Researcher: The target is a DUF6950 domain-containing protein from Hyphomicrobiales: MLVTFLADLARRPFRWGECDCSLIIADWWRVNHGVDPAAHLRGTYADEPACEALLAREGGRRALVTRLATSVGALPTDTPSPGDFGVVSGGVVTEMPAIMTPDGKWAVKSRRGLIVFAPAEINASWRI

The starting nanobody, numbered sequentially along its chain, is: QVQLVESGGGLVQAGDSLRLACAASGITSSYYTMGWFRQAPGKEREYIARIYVVFGSTYYADSVKGRYTISRDNAKNTAYLQMNSLKPEDTANYYCAASRELPAYFEEEDADYWGQGTQVTVSS

The two are predicted to dock like this:
């Protein structure tokens, strides 16, 4: 369930390669579909410089999320609903992986915790 | 603009209970964290408890587990700290704090807003 997942995500400390801004999308897919699209990434980086190197190789966060979504057959949508996921920008975040909340905002996992906001742009989104 | 107003402090005897309240105004979203810290004379400020307003999830410092309960009343935008079995060591100025985020652990640097504090004095 979306609410239970978001509450648990808020309580989990941010950790590079385990619970970070990008891996939450894979965690959410696994909860819903039983498949981990990011299994190959877990534990392969442990700090910010290593994560940035991975993202550079992938072409950025949007490209990485797109590749992960494509690998599991996630359907793109222009009209996301609560529980759908994507890449959003606005305020202090640029192209961050995110999950739509029950009230139509978007949740992002950052080093300081879960942030929920109304983004200025939804760069890409997929059905869960 | 967010404002936090504490109430409920006072002088009590060891073994008594006390309930602190923190009324928040200016909150436009339920995706906030509210919490309590305390500072005894000559000591650094100490984390006590926090609650995610949207989820009701709580987290307590080990020093108060089992004796303190944090709760919320969303209709009143108020967080409560129920303090039971009070000891002289609990004597401190108690501060309400809030964050615009949902941090896993609520540290001082996570607090965006602070109340003025309410004094709790526990006599033996």
């Amino acid at each position: 369930m979306l609410v239970t997942f978001l509450a648990d995500l808020a309580r989990r400390p941010f950790r590079w390669g385990e619970c970070d801004c990008s891996l939450i999308i894979a965690d959410w897919w696994r909860v819903n579909h039983g498949v981990d699209p990011a299994a190959h990434l877990r534990g392969t980086y442990a700090d910010e410089p290593a994560c940035e190197a991975l993202l550079a190789r992938e072409g950025g966060r949007r490209a990485l999320v797109t590749r992960l979504a494509t690998s599991v057959g996630a359907l793109p949508t222009d009209t996301p609903s609560p529980g759908d996921f994507g890449v959003v920008s606005g305020g202090v975040v640029t192209e961050m992986p995110a999950i739509m909340t029950p009230d139509g905002k978007w949740a992002v996992k950052s080093r300081r915790g879960l942030i929920v906001f109304a983004p200025a742009e939804i760069n890409a989104s997929w059905r869960i | 603009q967010v404002q936090l107003v504490e109430s409920g402090g006072g002088l009590v005897q060891a073994g008594d209970s006390l309930r602190l309240a923190c009324a928040a105004s200016g909150i436009t979203s339920s995706y906030y964290t509210m919490g309590w810290f305390r500072q005894a004379p000559g000591k650094e400020r100490e984390y006590i408890a926090r609650i995610y307003v949207v989820f009701g999830s709580t987290y307590y410092a080990d020093s108060v587990k089992g004796r303190y309960t944090i709760s919320r009343d969303n209709a009143k935008n108020t967080a409560y700290l129920q303090m039971n079995s009070l000891k002289p060591e609990d004597t401190a100025n108690y501060y309400c704090a809030a964050s615009r985020e949902l941090p896993a652990y609520f540290e001082e640097e996570d607090a965006d807003y602070w109340g003025q504090g309410t004094q709790v004095t526990v006599s033996s």

Modeller: All structures and binding changes here are computed predictions, not laboratory measurements.

Researcher: What do Y31F in the nanobody's CDR1 and A104L in CDR3 do?

Modeller: They are predicted to weaken binding greatly. Y31 lies against target T101, D103 and V116 and hydrogen bonds to D103, while A104 rests on target R11. Losing the hydroxyl or crowding R11 could be responsible, but the variant has no reliable pose to inspect.

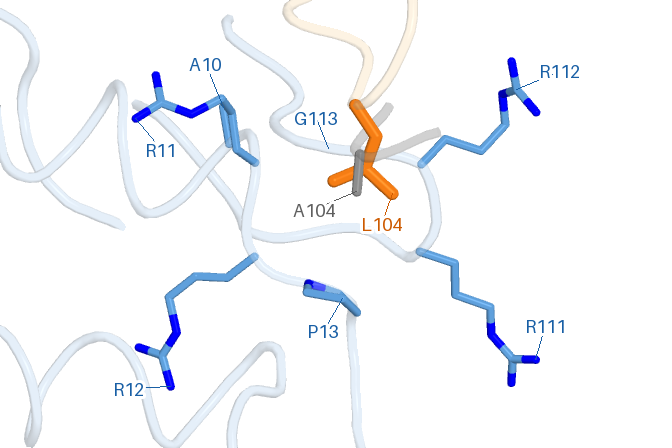
A104L near target R11, R12 and P13, with the old side chain gray, the new one orange and target residues blue. Throughout, dashed lines are the polar contacts of just the one model drawn; the text follows the consensus of the predictions, so the two can differ.

Researcher: Back on the starting design, what about F55Y in CDR2 with L102I in CDR3?

Modeller: The modelled interaction gets much weaker. F55 covers a nonpolar helical patch, target V3, L6 and A7. L102 contacts target A10 and L114, pairing backbones with the latter. A hydroxyl may suit the patch poorly, and isoleucine's branching may disturb the pairing, though the new placement is uncertain.

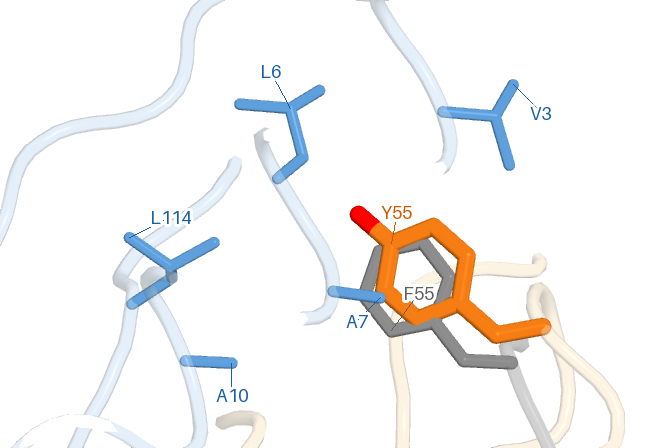
F55Y beside target V3, L6 and A7.

Researcher: And S57V in CDR2 with D110E in CDR3?

Modeller: Predicted binding falls sharply. S57 only grazes target A7 and R11, and valine finds no steady partner. Glutamate keeps D110's salt bridge to target R112, and contacts even appear elsewhere, so the contacts don't explain the loss.

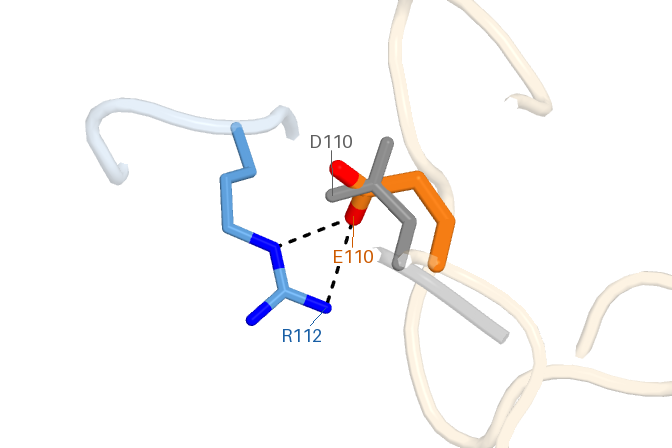
D110E beside target R112.

Researcher: How does Y31F fare alongside F55V?

Modeller: This design is expected to bind far more weakly. It removes the hydroxyl near target D103 and shrinks the side chain covering target V3, L6 and A7. Either could matter, and no dependable pose emerges.

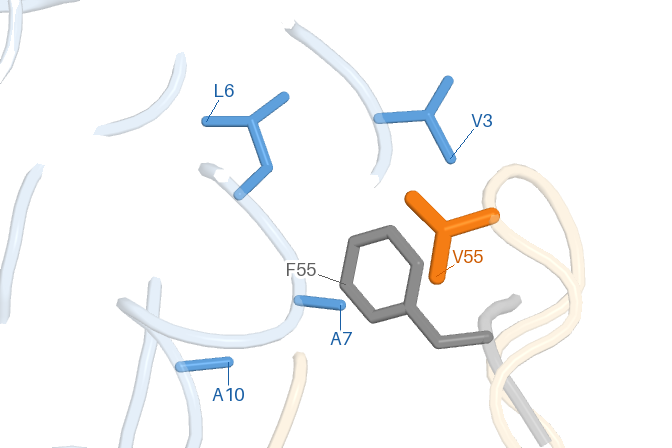
F55V with target V3, L6, A7 and A10.

Researcher: What happens with Y52W in CDR2, plus A104Q and D110Y?

Modeller: The modelled interaction weakens greatly. Y52 lies on target A10 and R11 and hydrogen bonds to the A10 backbone. The substitutions remove its hydroxyl, add bulk beside target R11 and take away the charge that pairs with target R112. All are plausible costs, but the new contacts can't be established.

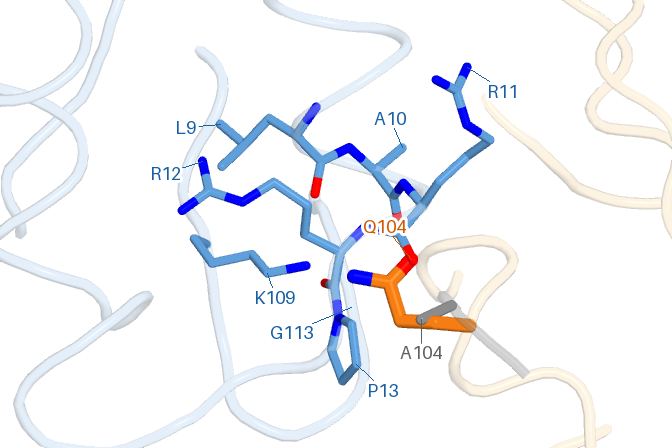
A104Q laid onto the earlier design's pose, near target R11, R12 and P13.

Researcher: What about F55W with the CDR3 substitutions E101S and L102E?

Modeller: Binding is predicted to be much weaker. E101 forms a salt bridge with target R112 and touches target I115. Serine gives up that charge, tryptophan may crowd the helix, and L102E puts an acid against nonpolar target A10 and L114. Without a trustworthy pose, these remain inferences.

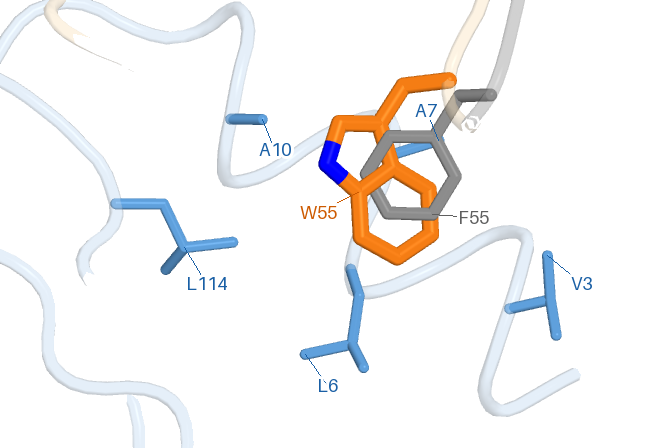
F55W near target V3, L6, A7 and L114.

Researcher: And E101V with P103L, both in CDR3?

Modeller: The modelled interaction gets stronger, making this the current lead. V101 gives up the salt bridge but lies against target R112, G113 and I115. L103 rests on target R112, which proline only brushed. Arginine's long side chain offers a surface for nonpolar packing, which may outweigh the lost charge pair, though neither substitution is isolated. Binder Y31 and S99 also gain hydrogen bonds to target T101 and R112, respectively.

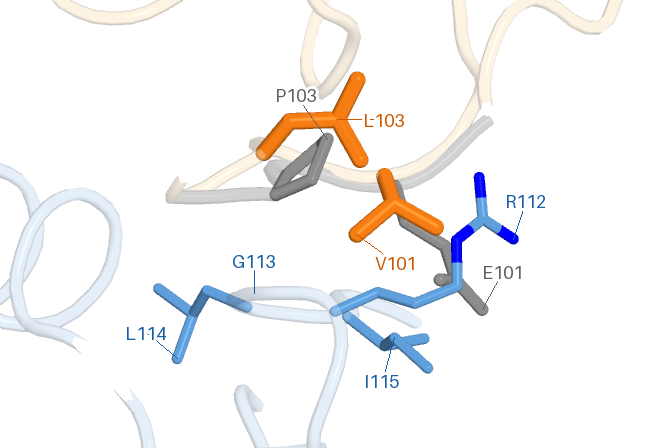
E101V and P103L along target R112, G113, L114 and I115.

Researcher: On that lead, what do V101E, A104V and A111V in CDR3 do?

Modeller: They are predicted to weaken binding. E101 regains its salt bridge and hydrogen bonds to target S110 and G113. V104 keeps alanine's backbone bond to target R112 and adds packing across target R11, R12 and P13. Binder position 111 has no steady contact either way. Burying glutamate may cost more than its bonds repay, but the contacts alone don't explain the result.

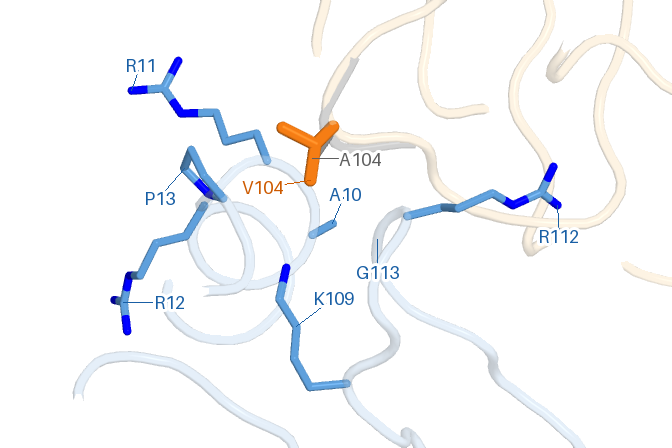
A104V among target R11, R12, P13 and R112.

Researcher: What about V53W and S57N in CDR2?

Modeller: Predicted binding strengthens, and both substitutions join the current lead. Position 53 has no steady target contact before or after, and asparagine, like serine, only skims target A7. An effect on loop shape is possible, but no direct contact accounts for the gain.

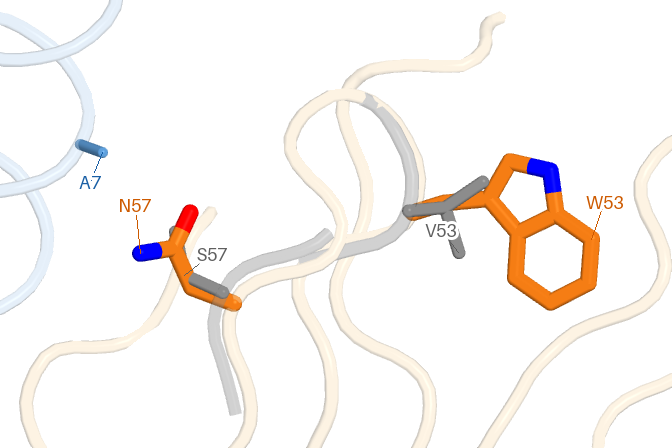
S57N and V53W with target A7.

Researcher: How do Y59F in CDR2 and A104V and E107G in CDR3 fare?

Modeller: The modelled interaction gets stronger, so this becomes the current lead. F59 sits on target R11 as tyrosine did, and position 107 still lacks a steady partner. V104 keeps the backbone bond to target R112 and spreads over target R11, R12 and P13, while binder S99 loses its hydrogen bond and Y105 eases off P13. Valine's packing may help, but A104V also appears in a weaker design, so the accompanying substitutions seem to matter.

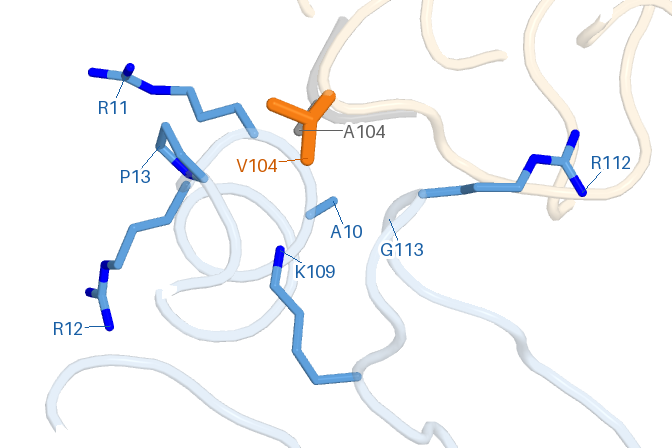
A104V beside target R11, R12, P13 and R112.

Researcher: From there, what does Y31F do with Y105N in CDR3?

Modeller: The pair is predicted to weaken binding severely. Y31 contacts target T101, D103, K105 and V116, whereas F31 holds none of them steadily. N105 loses a faint touch on target P13, and binder V104 slips off target R12 and P13. The hydroxyl's bond to D103 may anchor the ring, which fits every Y31F design, although each carries another substitution.

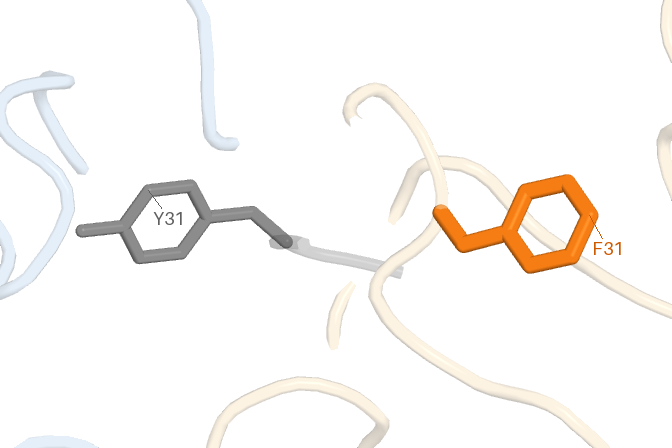
Y31F with the old binder laid onto the new pose and no target residue close enough to draw.

Researcher: And L103Q with D110G?

Modeller: The modelled interaction gets weaker. Glutamine only brushes target A10 and R112, where leucine sat against the arginine. Glycine keeps the backbone hydrogen bond to R112 but cannot form the salt bridge. Both may loosen the hold on that one residue.

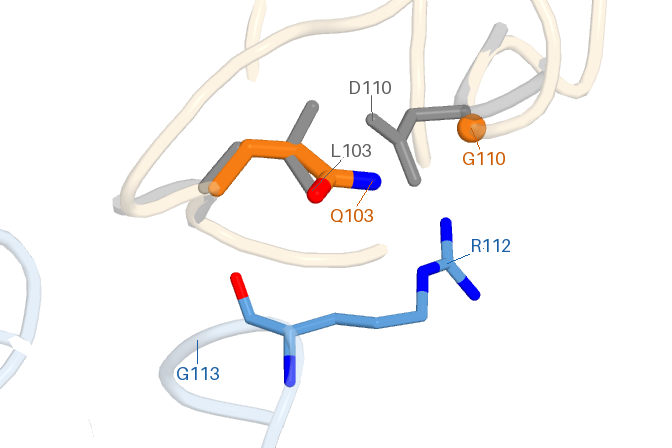
L103Q and D110G near target R112 and G113.

Researcher: What about Y52F, N57I and F59Y, all in CDR2?

Modeller: Weaker binding is predicted. F52 still lies on target A10 and R11 but loses tyrosine's hydrogen bonds to their backbones. Position 57 still skims target A7, and 59 still meets R11. The missing hydroxyl at 52 is the likeliest cause, though it isn't tested alone.

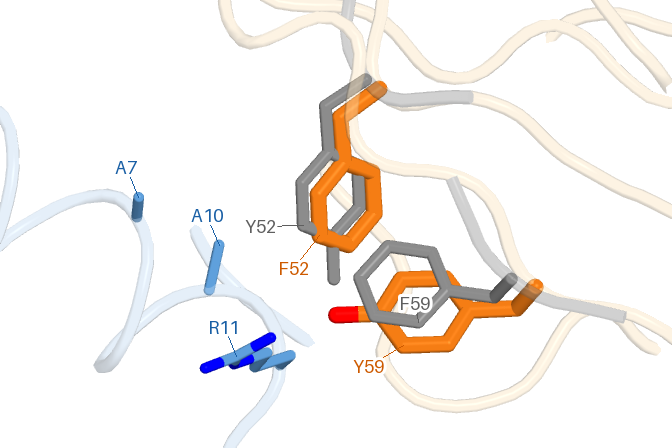
Y52F and F59Y with target A7, A10 and R11.

Researcher: What do L102F and V104F do?

Modeller: The modelled interaction becomes far weaker. F102 keeps leucine's contacts and also reaches target V116, but F104 loses target R12 and the backbone bond to target R112. Binder Y31 and Y52 also lose some contact. The larger rings may push the nanobody out of its close fit.

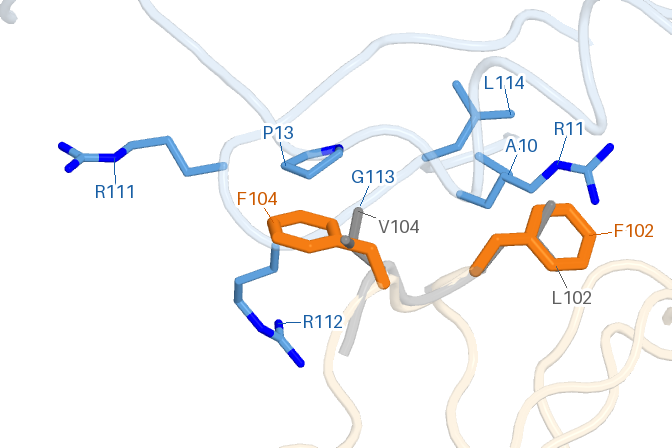
V104F and L102F near target A10, R11, P13, R112 and L114.

Researcher: And F55Y with F59Y?

Modeller: They are expected to weaken binding. Y55 covers target V3, L6 and A7, and Y59 meets target R11, just as the phenylalanines do, so the contacts offer no clear reason. A hydroxyl on that nonpolar patch may be costly, consistent with the earlier F55Y design.

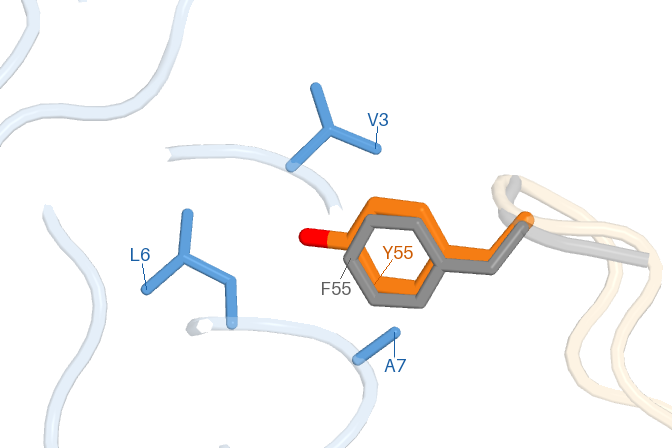
F55Y against target V3, L6 and A7.

Researcher: How do Y31D, Y105R and D110G fare?

Modeller: Predicted binding drops steeply. An acid replaces the ring beside target D103, inviting repulsion. Arginine replaces a tyrosine that grazes target P13, near the target's own arginines, and glycine forfeits the salt bridge to target R112. The placement is too uncertain to confirm any of these explanations.

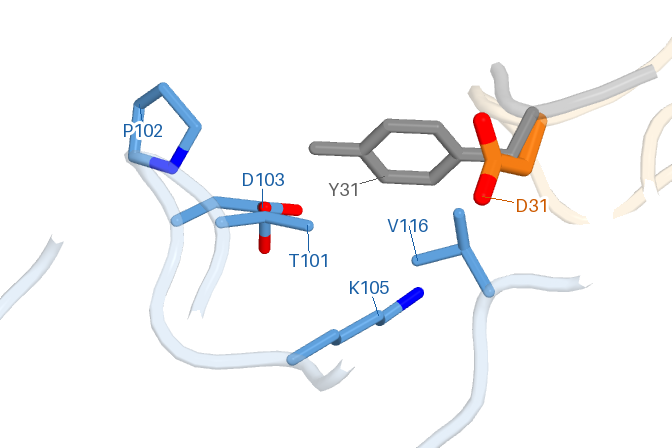
Y31D laid onto the earlier design's pose, near target T101, D103, K105 and V116.

Researcher: What about Y52S, L103Y and D110N?

Modeller: The modelled interaction gets much weaker. Serine is probably too short to replace tyrosine's bonds to target A10 and R11. At target R112, a bulky ring replaces leucine and a neutral amide replaces the salt-bridging acid. No reliable pose shows which matters most.

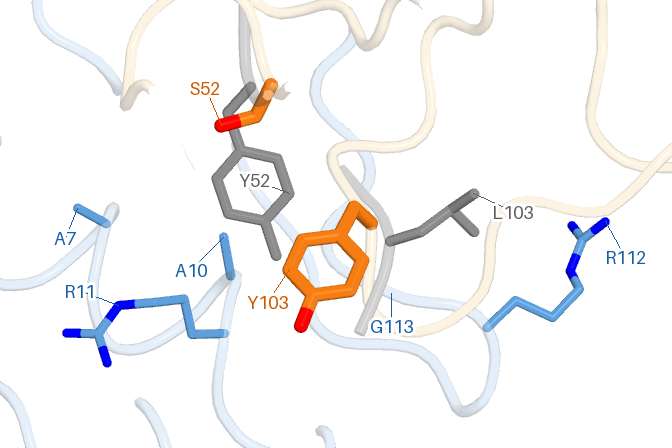
L103Y and Y52S with target A10, R11 and R112.

Researcher: Which design comes out best overall?

Modeller: The one carrying V53W, S57N, Y59F, E101V, P103L, A104V and E107G. Its interface is confidently modelled, and it is predicted to bind far more strongly than the start: QVQLVESGGGLVQAGDSLRLACAASGITSSYYTMGWFRQAPGKEREYIARIYWVFGNTFYADSVKGRYTISRDNAKNTAYLQMNSLKPEDTANYYCAASRVLLVYFGEEDADYWGQGTQVTVSS

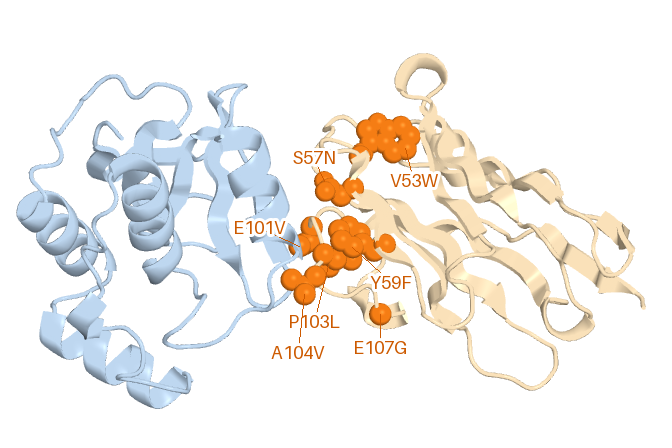
The whole final complex, with the target pale blue, the binder pale orange and side chains that differ from the start as orange spheres.

Researcher: So what does this target want from a binder?

Modeller: With the caution that substitutions always come in groups, the predictions favor tyrosines at binder positions 31 and 52, bonding to target D103 and to the backbone of target A10 and R11. They favor phenylalanine at 55 on the nonpolar helical patch, while a ring at 59 rests on R11.

In CDR3, they favor moderate aliphatic side chains. V101, L102, L103 and V104 cover target A10 to P13 and R112 to I115, with backbone bonds to target L114 and R112. Aspartate at binder position 110 supplies the charge partner for R112.

The predictions argue against removing the hydroxyls at 31 and 52, changing the ring at 55, placing aromatics at both 102 and 104, or replacing D110. Even on this arginine-rich surface, they favor the designs with valine at 101 over those with a second salt bridge.